The target is a secreted bacterial protein: MKQFFLIVSFIVVAQFASAQKLFSVKYQNQADVKVFVVDYANQADLKVFKVDYSNQAKGNKGLWFFTEYSNQADTSIFFVSYSNQADLKIFFVDYQNQSGWLNNSKKQLLY

The starting binder is a nanobody, numbered sequentially along its chain: EVQLLESGGGLVQPGGSLRLSCAASGRRIDLRAMGWFRQAPGKGREFVATIKRILGRTYYGDSVKGRFTISRDNSKNTAYLQMNSLRAEDTAVYYCAAARRPVLDYDDPESYDYWGQGTQVTVSS

The predicted pose of the binder on its target:
Amino acid sequence: MKQFFLIVSFIVVAQFASAQKLFSVKYQNQADVKVFVVDYANQADLKVFKVDYSNQAKGNKGLWFFTEYSNQADTSIFFVSYSNQADLKIFFVDYQNQSGWLNNSKKQLLY
Amino acid sequence: EVQLLESGGGLVQPGGSLRLSCAASGRRIDLRAMGWFRQAPGKGREFVATIKRILGRTYYGDSVKGRFTISRDNSKNTAYLQMNSLRAEDTAVYYCAAARRPVLDYDDPESYDYWGQGTQVTVSS
Repeated sequence: MKQFFLIVSFIVVAQFASAQKLFSVKYQNQADVKVFVVDYANQADLKVFKVDYSNQAKGNKGLWFFTEYSNQADTSIFFVSYSNQADLKIFFVDYQNQSGWLNNSKKQLLY
Repeated sequence: EVQLLESGGGLVQPGGSLRLSCAASGRRIDLRAMGWFRQAPGKGREFVATIKRILGRTYYGDSVKGRFTISRDNSKNTAYLQMNSLRAEDTAVYYCAAARRPVLDYDDPESYDYWGQGTQVTVSS
């Protein structure tokens, strides 16, 4: 009973958790998500740690891998100049354990 | 792997309406875009409309803007095309298209990985 539900939930979660390979586009109209980099962590929706290898970009918890080509990515992003243009505000962190969502209502942008 | 099934085509009088549906089945983890193209006899494939999963952004060909509305139900992996104020020149086979990865050039058929078999729309008196 509950074991079957957990199995189904795991499959769904694993599928959604693969969306952390990002392609940075040159034009705003090509982006799935417009991103603004804030000056202070408490202004962010998501604290992001940039990983060096795609297999490190697991979960929807701010571990981002930037791809070389769009067909390798889960999501395209465009970095905007002003916060009012953005769908998502991020702050880059120096350590993996500092990454994570501050505004969970926006997690669906990266499923 | 992913299969697209169109429905809702048919014969309609000028000024009438039709609603097309495109249901995706199979391992449909994440269709980043679903859209419609059409091909009239003797013509190339024309972009009609696309809707992206993220934020529901929509894009329309110039010939259908204002008359057609694309929508999707992400829980069902189904896209819909509401076609209003139909004209004779809307007569075509309508193809559903989908992509699993980001679509940069939404009006380019090569941006899409999966295609349906097509459904005929005929606008005639």

All structures and binding effects described here were predicted by computer, and none is an experimental finding.

## Round 1: I54R/L104G

In the starting nanobody, the first parent, Ile54 in CDR2 rested against target Asp32, and Leu104 in CDR3 against target Phe23, Gln30 and Ser70. With I54R/L104G, the modelled complex seemed far more loosely bound. No reliable binding pose emerged. Arginine adds length and charge while glycine removes a side chain altogether, and either could have disturbed the fit.

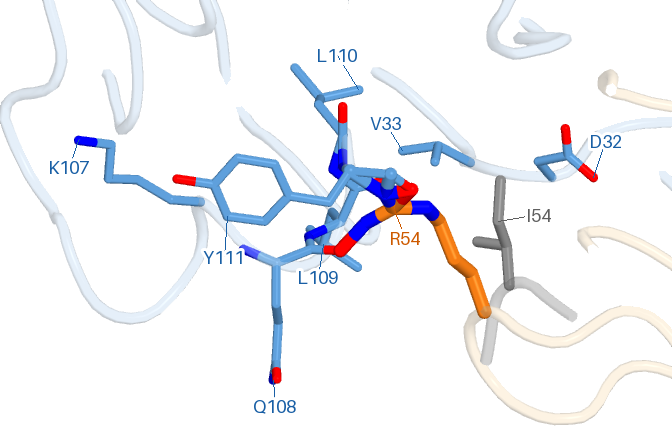
I54R near target Asp32 and Leu109, with the old side chain gray, the new one orange and target residues blue. Here and below, any dashes link polar atoms that lie close in one sampled model; some don't hold up in repeat predictions, and the text doesn't count them.

## Round 2: I29T/L55N/P102A

The binder's Ile29, in CDR1, had no steady contact. Its Leu55 lay against target Asp87 and Leu109, and its Pro102 against the stretch from Ala73 to Ser76. Predicted binding worsened sharply with I29T/L55N/P102A, and the pose became uncertain. Losing leucine's nonpolar surface or proline's rigid ring may have been responsible.

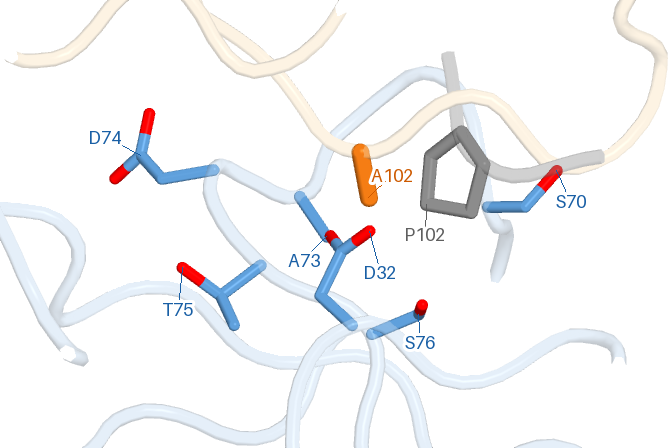
P102A beside target Ala73, Asp74, Thr75 and Ser76.

## Round 3: L104S

This round changed only the binder's Leu104, the neighbour of target Phe23, Gln30 and Ser70. With L104S in place, the target was predicted to be engaged far worse than by the parent. The variant could not be placed with confidence. Serine is small and polar, so it probably could not replace leucine's hydrophobic contact with the phenylalanine ring.

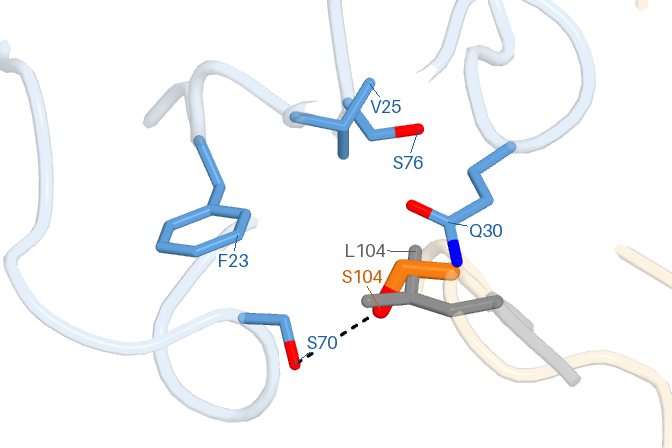
L104S among target Phe23, Val25, Gln30 and Ser70.

## Round 4: R53W/Y59N

In CDR2, Arg53 hydrogen-bonded to the backbone of Tyr111, the target's last residue, while Tyr59 only grazed target Asn29. Once R53W/Y59N was in the sequence, expected affinity was lower. There was no dependable pose to inspect. Tryptophan lacks arginine's flexible, charged reach toward the backbone, though shortening Tyr59 may also have mattered.

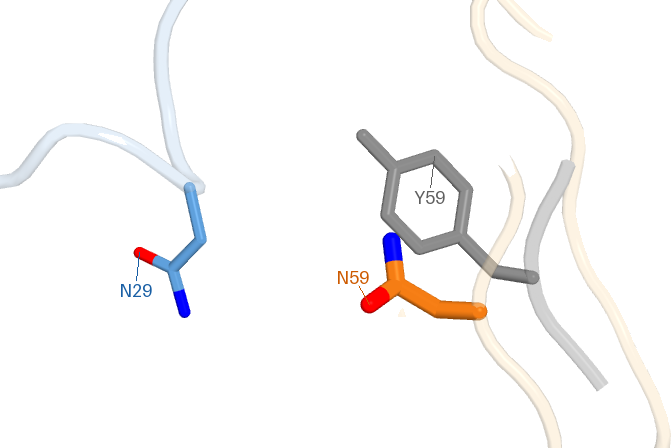
Y59N next to target Asn29.

## Round 5: L104Q

Glutamine took the place of the binder's Leu104, beside target Phe23, Gln30 and Ser70. With L104Q, the predicted complex seemed much looser, and its arrangement was unresolved. Glutamine is roughly as large as leucine but ends in a polar amide, which suggests that bulk alone does not satisfy this patch.

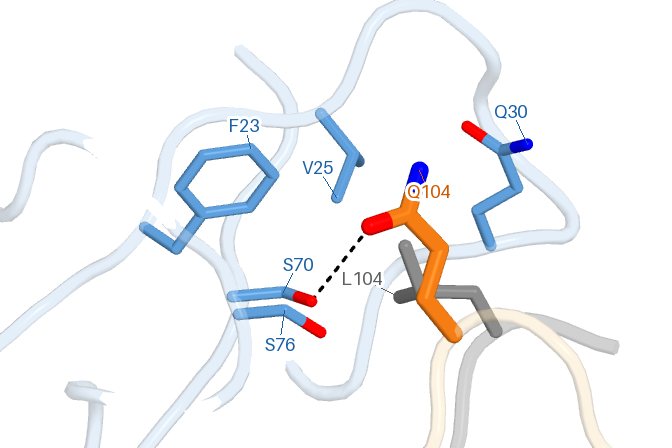
L104Q facing target Phe23, Gln30 and Ser70.

## Round 6: R32H/P102N

The binder's Arg32, in CDR1, hydrogen-bonded to the backbones of target Asp74 and Tyr111, and its Pro102 lay along target Ala73 to Ser76. R32H/P102N brought a large drop in predicted binding, with no trustworthy pose. Histidine is shorter than arginine and mostly uncharged, while asparagine lets the loop flex more than proline does. Either could explain the drop.

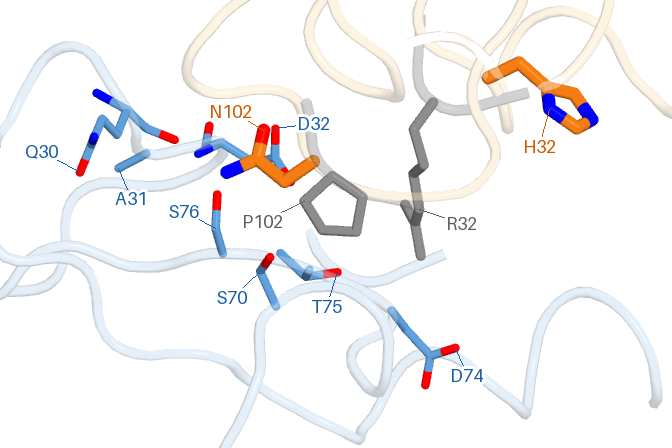
P102N and R32H laid onto the parent's pose, near target Asp74, Thr75 and Ser76.

## Round 7: R53Y/D105R

The binder's Arg53 bonded to the backbone of target Tyr111, and its Asp105, in CDR3, just brushed target Gln30. Carrying R53Y/D105R, the nanobody was predicted to engage the target worse than the parent did. Its position was unclear. This was another loss with an aromatic ring at 53, but the accompanying charge reversal at 105 left the cause open.

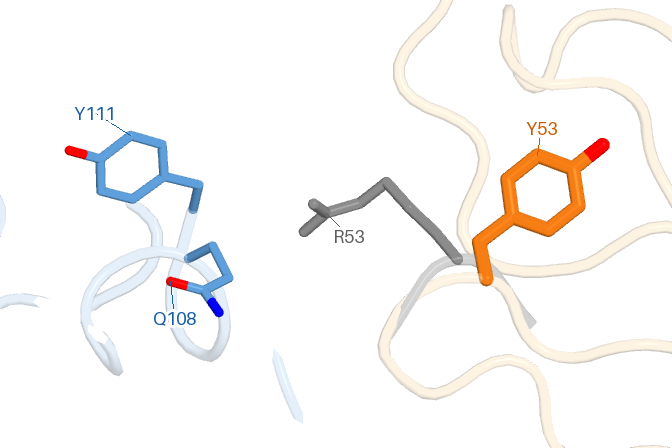
R53Y beside target Gln108 and Tyr111.

## Round 8: I29Y/R32K/I54Y

All three sites changed together: the binder's Ile29 had no regular partner, Arg32 bonded to target Asp74 and Tyr111, and Ile54 touched target Asp32. With I29Y/R32K/I54Y, computed affinity was far lower, and no convincing pose was found. Lysine keeps the positive charge, so the two bulky tyrosines were the more drastic substitutions, although none was tested alone.

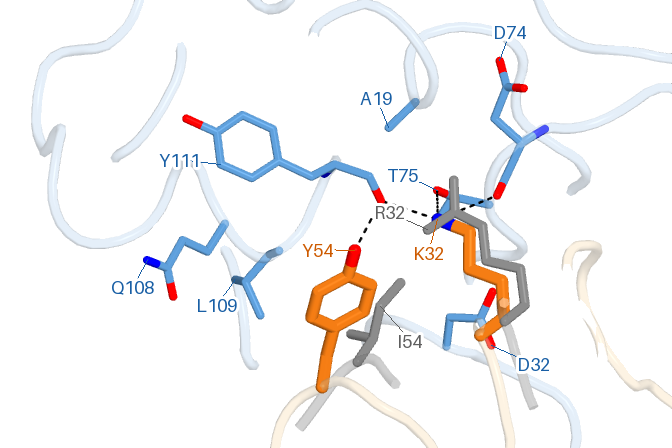
I54Y and R32K near target Asp32, Asp74, Leu109 and Tyr111.

## Round 9: I29P/L55F/R101P

The binder's Ile29 made no lasting contact, and Leu55 leaned on target Asp87 and Leu109. Arg101, in CDR3, formed a salt bridge with target Asp74 and a hydrogen bond to the Ala73 backbone, while sitting near the like charge of Lys21. With I29P/L55F/R101P, the modelled complex seemed much more weakly held. It had no well-defined pose. Two new prolines may have reshaped the loops, or phenylalanine may have crowded position 55.

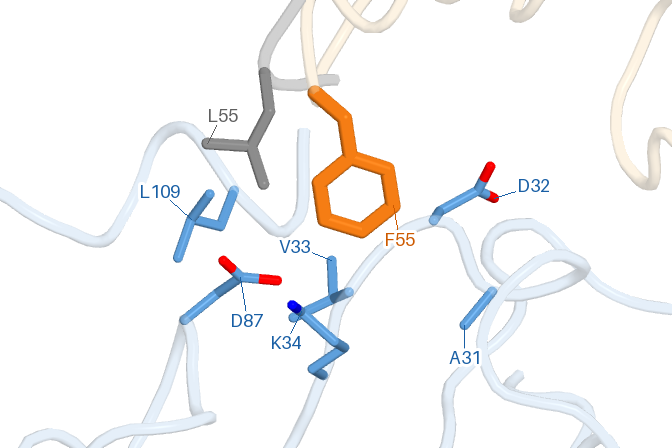
L55F laid onto the parent's pose, near target Lys34, Asp87 and Leu109.

## Round 10: I29R/L55F/L104D

Along with the binder's noncontacting Ile29, this round replaced Leu55, beside target Asp87 and Leu109, and Leu104, beside Phe23, Gln30 and Ser70. Predicted binding deteriorated greatly under I29R/L55F/L104D, leaving no credible pose. Burying aspartate's charge against Phe23 would be costly, in keeping with the serine and glutamine results, but the other mutations may have contributed.

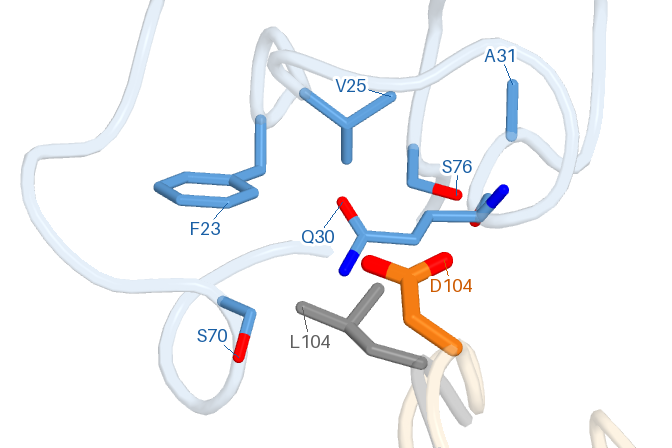
L104D laid onto the parent's pose, among target Phe23, Gln30 and Ser70.

## Round 11: I54L/L55Y/R101K

The binder's Ile54 touched target Asp32, Leu55 touched Asp87 and Leu109, and Arg101 bonded to Ala73 and Asp74. With I54L/L55Y/R101K in place, predicted engagement fell far below the parent's. The pose could not be pinned down. Two of these swaps look mild, but leucine branches farther from the backbone than isoleucine does, which could matter in a snug site. So could another aromatic ring at 55.

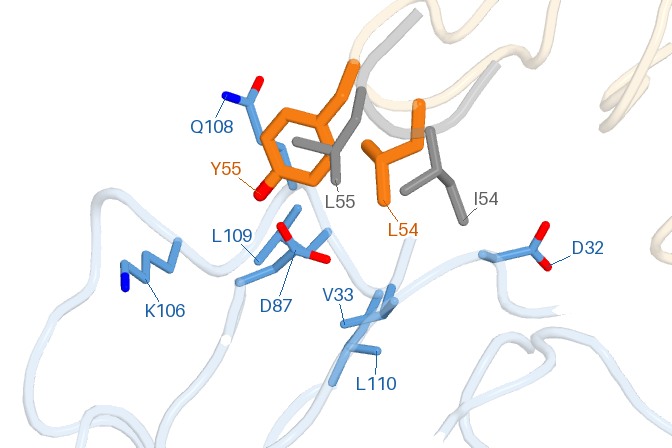
L55Y and I54L laid onto the parent's pose, near target Asp32, Asp87 and Leu109.

## Round 12: R32Y

Here the binder's Arg32, with its hydrogen bonds to the backbones of target Asp74 and Tyr111, was replaced on its own. Once R32Y was in the sequence, expected affinity was much lower, and the binding mode was uncertain. A stiff, neutral ring is probably a poor substitute for a flexible, positive side chain reaching toward backbone oxygens.

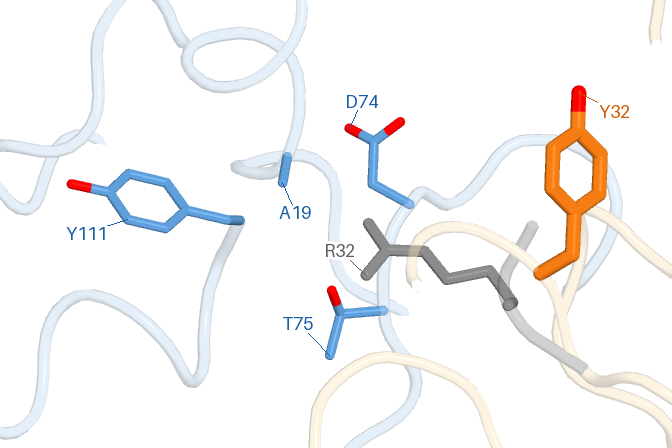
R32Y laid onto the parent's pose, near target Asp74, Thr75 and Tyr111.

## Round 13: I29V

Valine trimmed one carbon from the binder's Ile29, which had no consistent contact with the target. With I29V, the modelled complex seemed about as tightly bound as before. Val29 found no steady partner either, which probably explains the indifference. The starting design remained the parent.

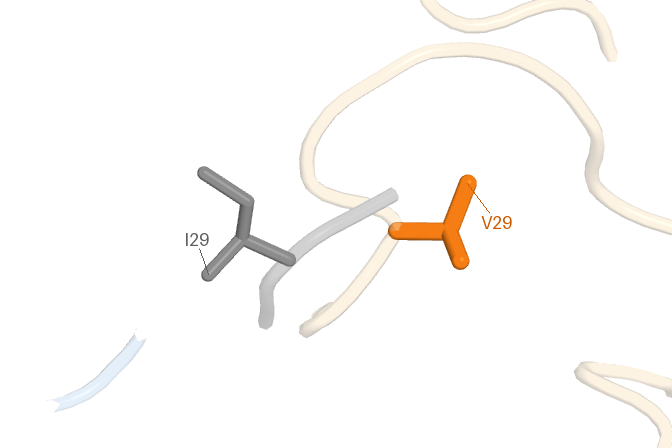
I29V with the parent laid onto the new pose, and no target residue close enough to draw.

## Round 14: K52R

The binder's Lys52, in CDR2, formed a salt bridge with target Asp32. Predicted binding improved with K52R, and this variant became the parent. Arg52 kept the salt bridge and added hydrogen bonds to the backbones of target Asn29 and Gln30. Arginine's broad guanidinium group can donate hydrogen bonds in several directions, which likely let it serve the acid and the nearby backbone at once.

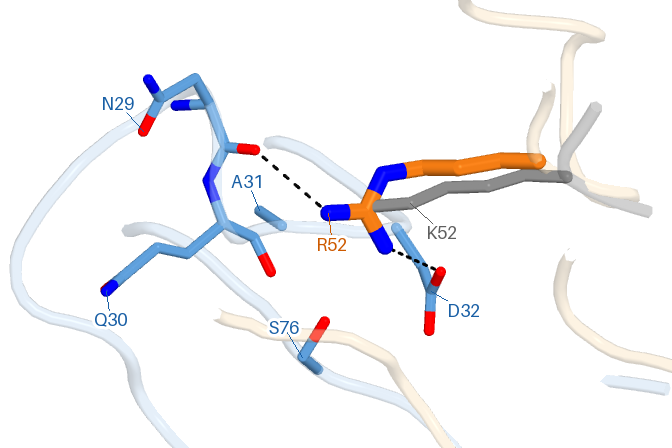
K52R beside target Asn29, Gln30, Ala31 and Asp32.

## Round 15: I54M

In the new parent, Ile54 still rested on target Asp32. With I54M in place, the nanobody was predicted to engage the target far less well, and no stable placement emerged. Methionine is hydrophobic too, but longer and unbranched. The site therefore seemed to need a particular shape as well as a nonpolar surface.

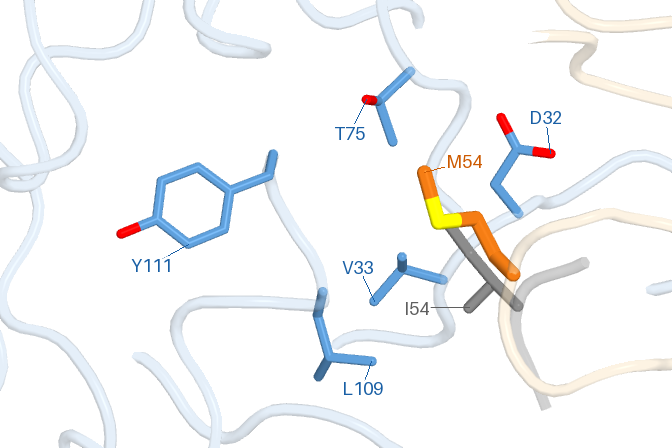
I54M near target Asp32, Val33, Leu109 and Tyr111.

## Round 16: I54V/L104I

This pair altered the binder's Ile54, against target Asp32, and Leu104, against Phe23, Gln30 and Ser70. Once I54V/L104I was in the sequence, predicted affinity was higher, and both mutations joined K52R in the parent.

Val54 touched target Leu109 as well as Asp32, Ile104 kept leucine's three partners, and the binder's Arg52 now also nestled against target Ala31. Like isoleucine, valine branches right next to the backbone, a feature absent from every losing substitution at 54. Position 104 stayed hydrophobic and the same size. Both plausibly suited their sites, but neither could be credited alone.

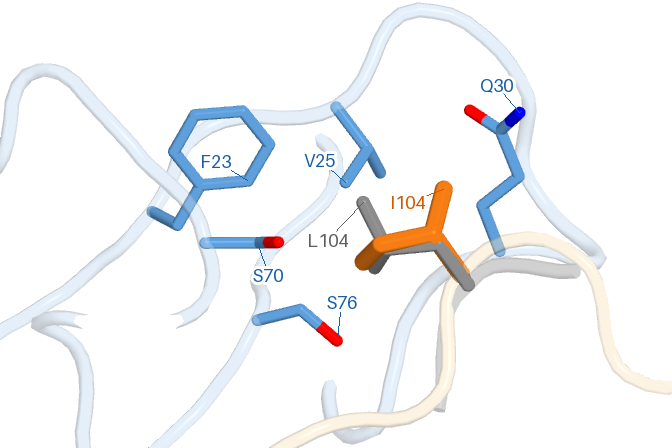
L104I against target Phe23, Gln30 and Ser70.

## Round 17: D105Y

The binder's Asp105 had only a glancing contact with target Gln30. With D105Y, the computed complex seemed far less tightly bound, and it lacked a reliable pose. So faint a contact does not explain so large a loss. The aspartate may instead have helped hold CDR3 in shape.

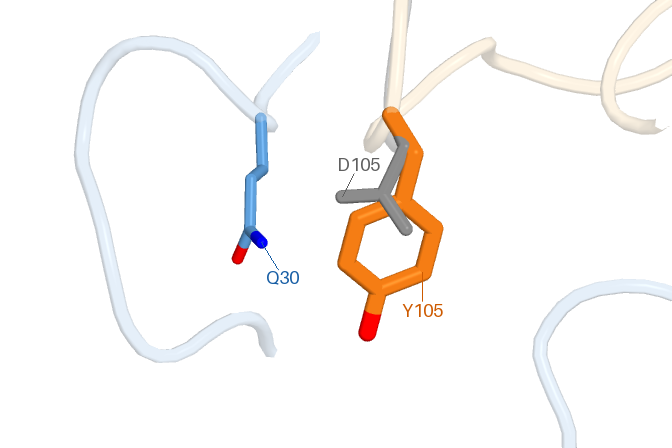
D105Y laid onto the parent's pose, near target Gln30.

## Round 18: R32K/G56L/R101F

The binder's Arg32 bonded to the backbones of target Asp74 and Tyr111, and Gly56, in CDR2, had no steady contact. Arg101 had lost its original bonds in this parent and only skimmed target Asn71 and Ala73. Predicted binding strengthened with R32K/G56L/R101F, and all three were carried forward.

Lys32 kept only the bond to Asp74, Leu56 gained no regular partner, and Phe101 settled against target Asn71. Trading a loosely engaged arginine for a flat packing surface may have helped, although no variant isolated that change. R32K had also appeared in round 8, a reminder that a mutation in a losing combination can still be usable.

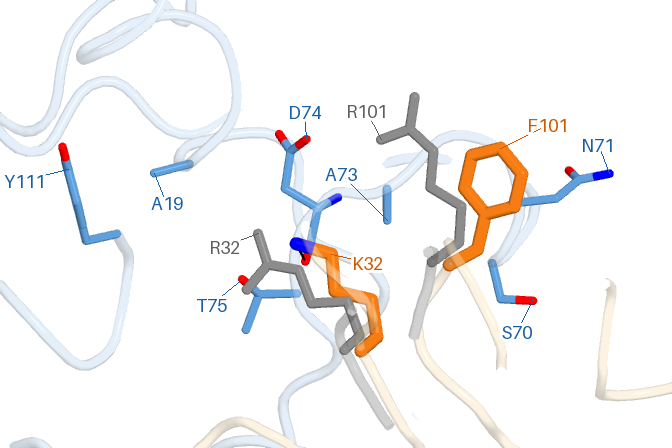
R101F and R32K near target Asn71, Ala73, Asp74 and Tyr111.

## Round 19: I29L

The binder's Ile29, still without a lasting target contact, became leucine. With I29L in place, the target was predicted to be engaged about as well as by the parent, which was kept. Leu29 also stayed out of steady contact. As with valine, a similar side chain away from the interface apparently changed little.

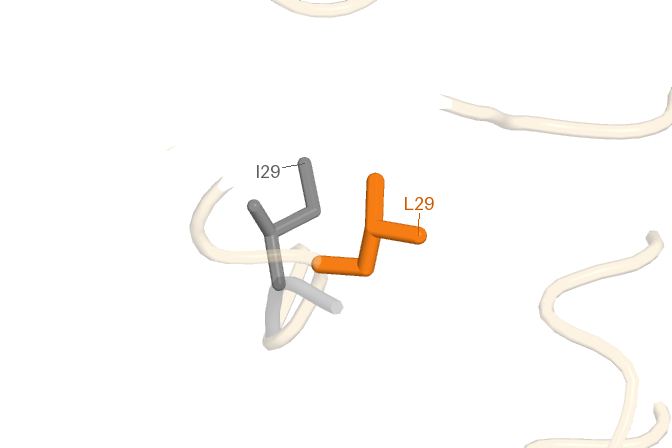
I29L, with no target residue near enough to be shown.

## What this target wants

The best design came from round 18 and carried R32K/K52R/I54V/G56L/R101F/L104I: EVQLLESGGGLVQPGGSLRLSCAASGRRIDLKAMGWFRQAPGKGREFVATIRRVLLRTYYGDSVKGRFTISRDNSKNTAYLQMNSLRAEDTAVYYCAAARFPVIDYDDPESYDYWGQGTQVTVSS

Its predicted binding was far better than the starting nanobody's, with moderate confidence in the modelled interface.

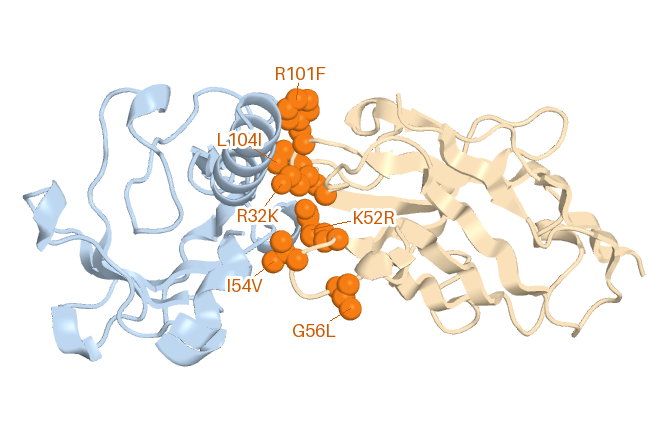
The whole final complex, with the target pale blue, the binder pale orange and the side chains that differ from the start as orange spheres.

The predictions favor long, positive binder side chains that reach the target's backbone and acids. Arg52, the only improvement isolated by a single mutation, ended up bonding to the backbone of target Asn29 to Ala31 and pairing with Asp32. Lysine or arginine at 32 reached the Asp74 backbone, and Arg53 reached that of Tyr111. Arg57, never varied, bonded to the Asp32 backbone and paired with Asp87, despite the nearby positive charge of target Lys34.

Around these, the models favor closely fitted nonpolar residues: valine or isoleucine at 54 against target Asp32, and isoleucine or leucine at 104 against Phe23, Gln30 and Ser70. Leu55 on target Asp87 and Leu109, and Pro102 along Ala73 to Ser76, look worth keeping, though both were changed only in combinations. The binder's Phe101 covered target Asn71, while its Tyr59 and Tyr106 lay against Asn29, with Tyr59 also bonding to that residue's backbone.

The predictions argue most clearly against polar residues at binder position 104, methionine at 54, and tyrosine at 32 or 105. Aromatic rings at 53 and 55 also look risky, on weaker evidence. At 29, conservative swaps made no appreciable difference to predicted binding.